User: What surface does the binder cover on this EF-hand domain-containing protein from Streptomyces?

Target: MSLSDYQQKIADRFHTFDQDGDGAVSVADFEGLAQSVLREYALAPTTPKGKALISAARKFGQDLVALADANGDGEVDQEEFVNAASTRLRNNPEGLTKLVRPWATAVLAVADADGDGQVTVAEWARMLRAMRATPERAQAKAEAIDADGDGTVSVDEVLATIVAFYTTDEPAHEFAAAR

Starting binder: GSSSSDDFLYAELAAFITLGYALLNSNNDDDDDFSFASGYSDEEEKEIAQDFIELLKEILRENGIDPDAFDFEEFFKDDPDLLDAYKYLEKLAQ

Predicted complex (target, then binder):
Amino acid sequence: MSLSDYQQKIADRFHTFDQDGDGAVSVADFEGLAQSVLREYALAPTTPKGKALISAARKFGQDLVALADANGDGEVDQEEFVNAASTRLRNNPEGLTKLVRPWATAVLAVADADGDGQVTVAEWARMLRAMRATPERAQAKAEAIDADGDGTVSVDEVLATIVAFYTTDEPAHEFAAAR
Amino acid sequence: GSSSSDDFLYAELAAFITLGYALLNSNNDDDDDFSFASGYSDEEEKEIAQDFIELLKEILRENGIDPDAFDFEEFFKDDPDLLDAYKYLEKLAQ
Repeated sequence: MSLSDYQQKIADRFHTFDQDGDGAVSVADFEGLAQSVLREYALAPTTPKGKALISAARKFGQDLVALADANGDGEVDQEEFVNAASTRLRNNPEGLTKLVRPWATAVLAVADADGDGQVTVAEWARMLRAMRATPERAQAKAEAIDADGDGTVSVDEVLATIVAFYTTDEPAHEFAAAR
Repeated sequence: GSSSSDDFLYAELAAFITLGYALLNSNNDDDDDFSFASGYSDEEEKEIAQDFIELLKEILRENGIDPDAFDFEEFFKDDPDLLDAYKYLEKLAQ
């Protein structure tokens, strides 16, 4: 293994984004992820929530490609992703928060099954399974993100977990956030 | 009488106002240390804001409420940050 522990963690995360396993991630992969989530929730992409999730996924994908796509071909390979994370995200928690907040907000809005403005640990675990990030550990990961143990998951808790993933050397299994 | 349906309407509208604001507010920060090449043009910003305003109207119609008669300022009077976010979207949509 020629990668540092940090770089290996980031490379492993890249493979969760690369849904068709072709070694490259594009805006279409994030739009496809949004479509998969909508299918799991029986939401049509033309509904208010469907449009919002797809818009957030498209922006997240566009921002990530703009950040990492060194050769300008609209696709990000593993080396490009690891390099961008290492050089542009690792020491920039504020920028990373801005990158991720719209996606996290949209995902939590969909995960809120009864529309009461609160996402339970169980609802977040369902969302983690819908995104297929770590389906067999989804419940434990959702419990870990609930930092104050109050049984709910906030946008700020999701953001804090994602930021810590990209800005520390802690192993990937310590982090519950999907993508 | 009291109405529990307003609590669900409040939460749904708030979620999408917050999302629209989060998508568009990145243009308010000049952070040269971390530039997104995907910053929205003024035209894209307006179009996204218009889509979110129409989304809020669709939510109101689905709840049996005439969007042209709905008073967002009164409905969100106890959450000035959320109301400011709505006004930001409305201004960009113009």

Advisor: It covers a mostly helical surface, where target P48, A52, L99, P102 and A106 offer nonpolar patches among charged residues such as K49, K59, D63 and K98. The binder meets it with two helices and the long loop between them. All structures and binding effects here are computed, and none is measured.

User: What does L23K do in the binder's first helix?

Advisor: It is predicted to destabilize the complex. Leucine lies against target K59 and P102, whereas the lysine variant cannot be placed reliably. A positive charge beside K59 may be unwelcome. The starting design remains the reference.

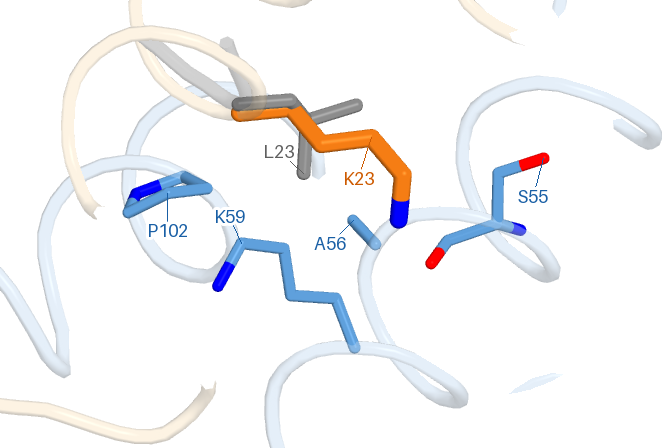
L23K, overlaid on the earlier design's pose near target S55, A56, K59 and P102, with the old side chain gray, the new one orange and target residues blue. Each close-up shows one of several predicted models, with close polar atoms joined by dashes; the text goes by what most predictions agree on, which may be fewer bonds.

User: And L19N, one turn earlier?

Advisor: This variant is a poorer predicted binder. Leucine nestles among target A52, P102, T105 and A106, and with asparagine the binding arrangement becomes uncertain. A short polar amide probably suits this largely nonpolar patch badly.

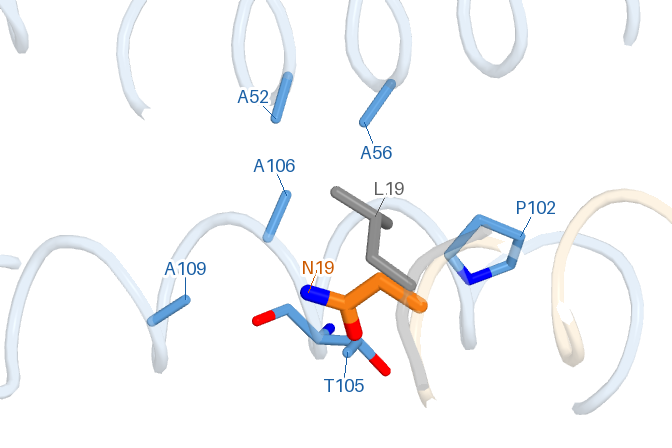
L19N, overlaid on the earlier design's pose near target A52, P102, T105 and A106.

User: What about S38V in the loop?

Advisor: S38V is expected to help and becomes the reference. Serine only grazes the target, while valine rests against target Q62 and its backbone hydrogen-bonds to K59 and D63. The branched side chain may settle the loop into that position. Elsewhere, binder E12 gains a salt bridge to target K49, and binder D29 loses one to K98.

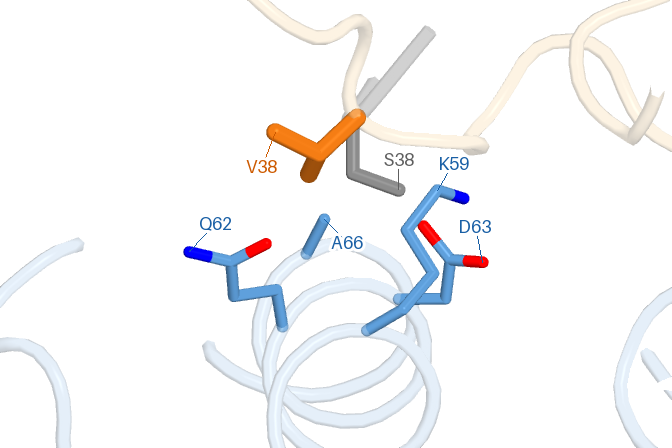
S38V beside target K59, Q62, D63 and A66.

User: How does A15P fare in the first helix?

Advisor: Predicted binding is essentially unchanged, so the reference stays. Alanine has no lasting contact, and proline just brushes target T105 and A109. Binder E12 loses its bridge to K49, with no evident net cost.

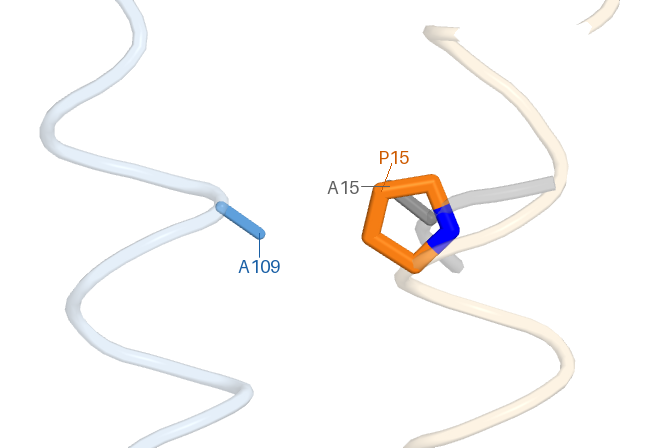
A15P near target A109.

User: What happens with L23E?

Advisor: It is predicted to destabilize the complex greatly. In this reference, leucine touches target S55, A56, K59 and P102, but the glutamate variant has no dependable placement. Losing that nonpolar contact may cost more than an opposite charge near K59 can repay here.

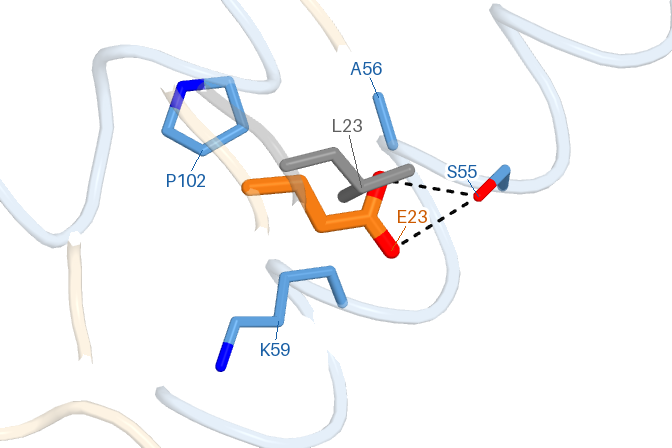
L23E beside target S55, A56, K59 and P102.

User: And S26L, further along that helix?

Advisor: It is expected to hurt. Serine skims target K59, whereas leucine reaches K98 and P102, and binder F36 gains contact with target R88. These added contacts do not explain the decline.

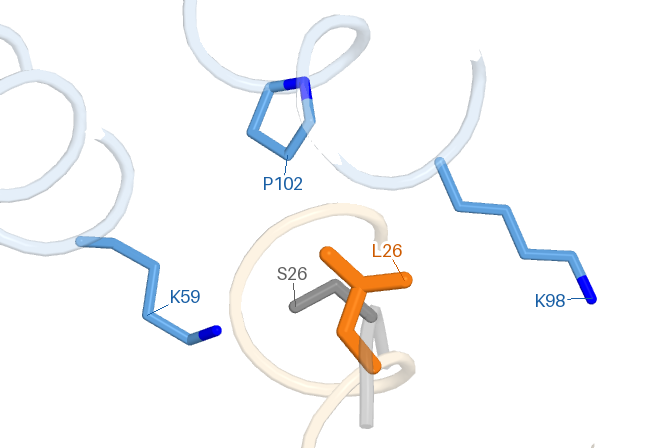
S26L near target K59, K98 and P102.

User: What comes of F8L+F36V+E58D?

Advisor: The combination is a poorer predicted binder. Binder positions 8 and 58 still touch target D116 and P48, respectively. In the loop, F36 lies against target L67 and L99, but valine makes only glancing contact with K59 and D63. Binder D31 also loses a salt bridge to K98. Removing the ring may matter, though no replacement is isolated.

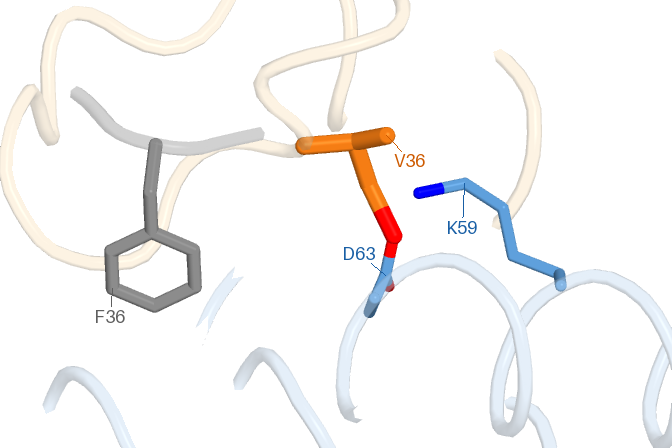
F36V near target K59 and D63, with the old binder overlaid on the new pose.

User: What about F16I in the first helix?

Advisor: The complex is predicted to be less stable. Phenylalanine spans target K49 and A109, while isoleucine scarcely reaches P48 and A52. Binder E12 and D33 also lose polar links to the target. The shorter, branched side chain probably cannot fill the ring's space.

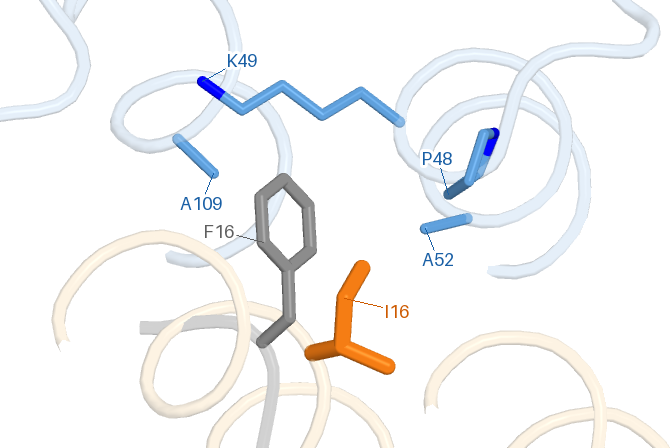
F16I among target P48, K49, A52 and A109.

User: And D33H+F36V+Y40F, all in the loop?

Advisor: Together they are expected to hurt badly. Binder D33 makes a backbone hydrogen bond to target N92, whereas histidine has no stable contact. V36 keeps target L67 but loses L99, and F40 meets K59 as tyrosine does. Neighboring loop contacts vanish too, suggesting a loosened loop, but the blame cannot be divided.

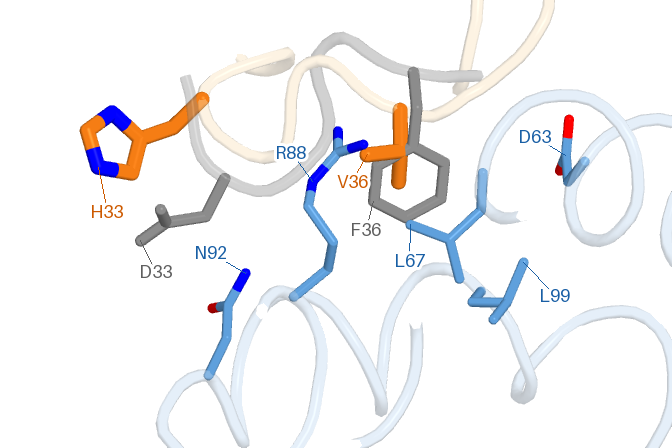
F36V and D33H near target D63, L67, R88, N92 and L99.

User: What does E12I do?

Advisor: It is predicted to destabilize the complex. The first-helix glutamate pairs with target K49, while isoleucine finds no steady partner. Since A15P loses the same bridge without a net penalty, the greasy, branched side chain may itself suit this spot poorly.

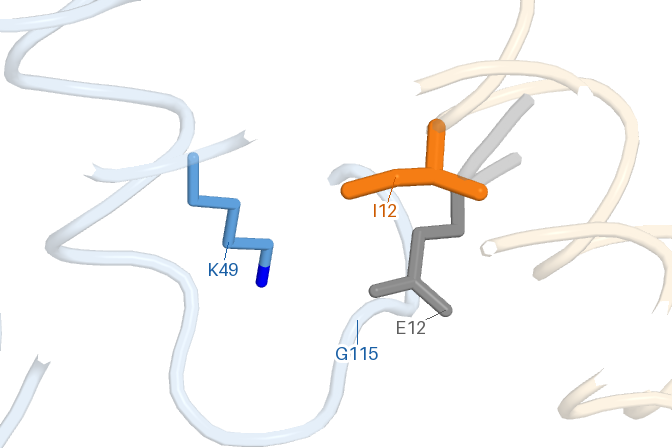
E12I near target K49 and G115.

User: How about D51Q in the second helix?

Advisor: D51Q gives a poorer predicted binder. Aspartate lightly touches target K51, whereas glutamine hydrogen-bonds to target S55. The new bond may not compensate for removing a negative charge near a lysine.

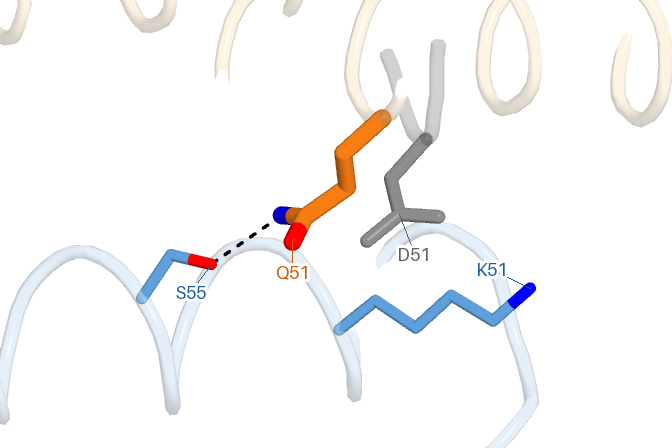
D51Q beside target K51 and S55.

User: What about L23M+F36A+E58K?

Advisor: This is a much poorer predicted binder. In the reference, binder L23 contacts target S55, A56, K59 and P102, F36 contacts L67 and L99, and E58 contacts P48. The variant has no trustworthy placement. Lost bulk and a reversed charge are both plausible causes, but their effects cannot be separated.

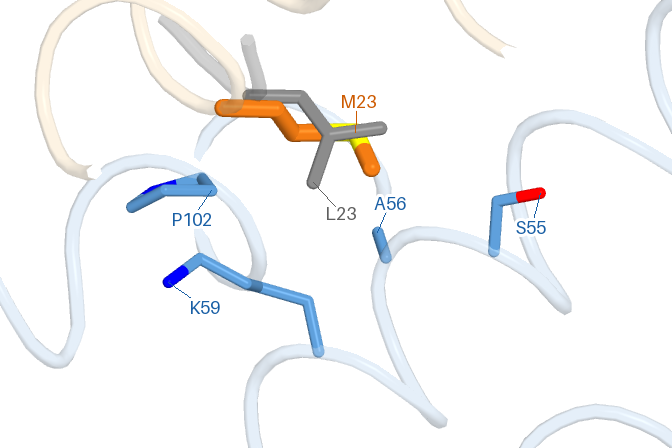
L23M beside target S55, A56, K59 and P102.

User: And E12Q+A15P+A37F?

Advisor: This set is predicted to stabilize the complex, and all three carry forward in the new reference. Binder Q12 exchanges the K49 bridge for contact with target G115, and P15 brushes T105 and A109. In the loop, A37 hardly meets the target, but phenylalanine lies against D63, K98 and L99. The ring is a plausible contributor, since A15P alone changes little, though neither A37F nor E12Q is isolated.

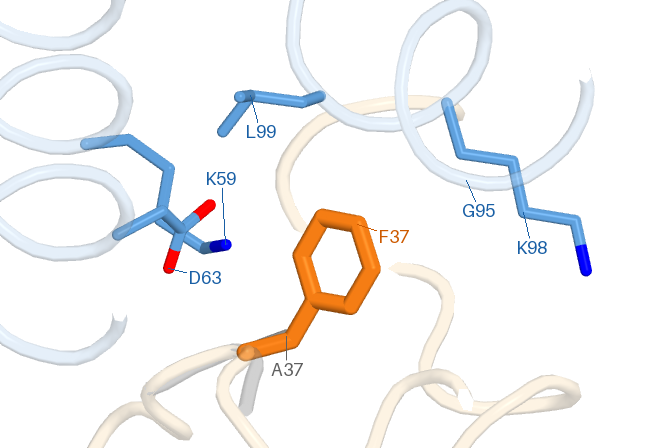
A37F among target K59, D63, G95, K98 and L99.

User: What does L23E do in this reference?

Advisor: It is expected to make little difference, and leucine stays. Glutamate retains leucine's contacts with target S55, K59 and P102, and hydrogen-bonds to S55 and the backbone of A56. Its earlier large penalty therefore depends on context. Perhaps the intervening replacements hold the binder well enough to accommodate it.

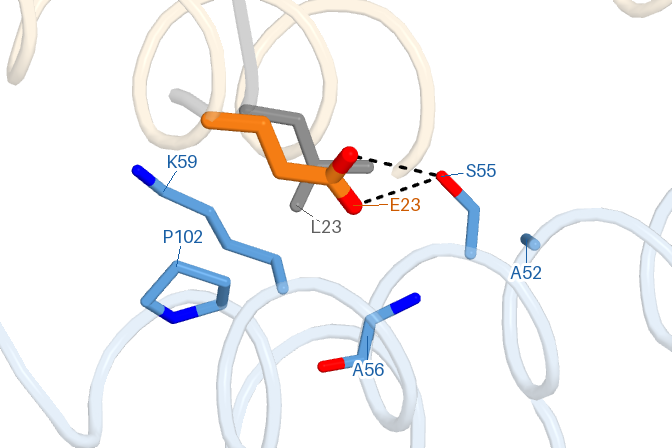
L23E among target A52, S55, A56, K59 and P102.

User: How does L19M fare?

Advisor: It is expected to hurt. Leucine touches target P102 and A106, while methionine keeps A106, gains A52 and T105, and loses P102. Binder L23 also loses target A56. Taken with L19N, this suggests that leucine's shape matters as well as its nonpolar character.

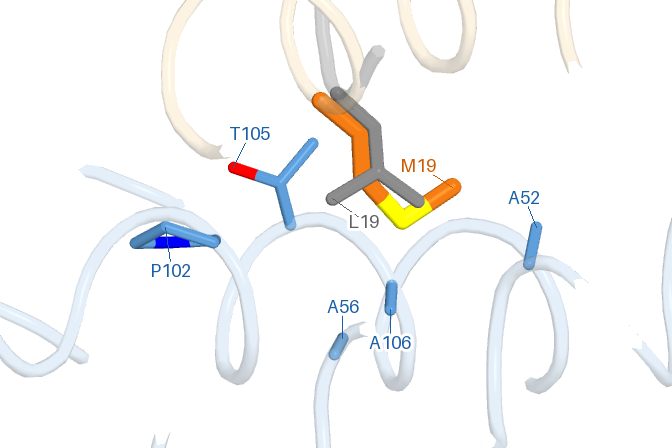
L19M among target A52, A56, P102, T105 and A106.

User: And A22Q in the first helix?

Advisor: A22Q makes a better predicted binder and becomes the reference. Alanine touches only target P102. Glutamine keeps that contact, extends to R101 and T105, and hydrogen-bonds to T105. Its length and polar tip seem to suit a proline flanked by polar residues.

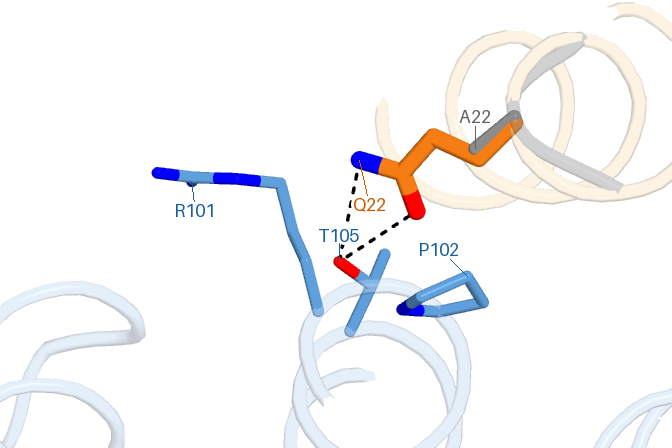
A22Q beside target R101, P102 and T105.

User: Which design is best overall?

Advisor: The one carrying E12Q+A15P+A22Q+A37F+S38V, a far better predicted binder than the start, with a confidently modelled interface.

Final binder: GSSSSDDFLYAQLAPFITLGYQLLNSNNDDDDDFSFFVGYSDEEEKEIAQDFIELLKEILRENGIDPDAFDFEEFFKDDPDLLDAYKYLEKLAQ

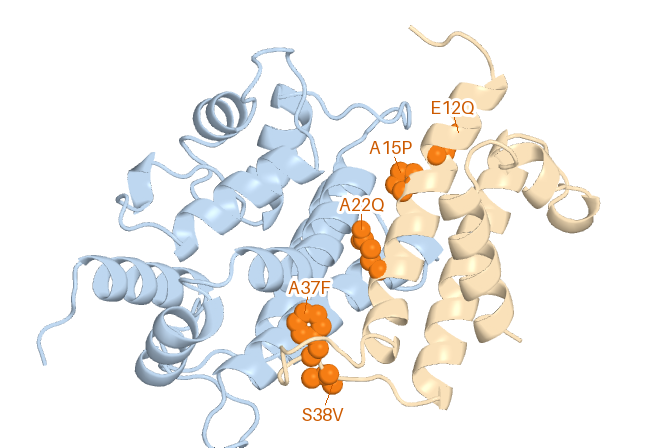
The final complex, with the target pale blue, the binder pale orange and side chains that differ from the start as orange spheres.

User: What does this target want from a binder?

Advisor: Along the first helix, the predictions favor an aromatic ring at binder position 16, between target K49 and A109, and leucine at 19, against P102 and A106. They favor glutamine at 22 for its reach and hydrogen bond to T105. Leucine is the dependable choice at 23, where glutamate is tolerated in only one background.

In the loop, they favor valine at 38, with its backbone bonded to target K59 and D63. Phenylalanines at 36 and 37 cover target L67, R88, K98 and L99, although their support comes from combined replacements. In the second helix, aspartate is preferred at 51, forming a salt bridge with target K51 in the final model, while binder F52, L55 and E58 cover the patch around target P48 and A52.

The predictions argue against isoleucine at binder 12 or 16, asparagine or methionine at 19, lysine at 23 and leucine at 26, and more tentatively against shrinking F36. An extra contact or hydrogen bond does not by itself mean better predicted binding.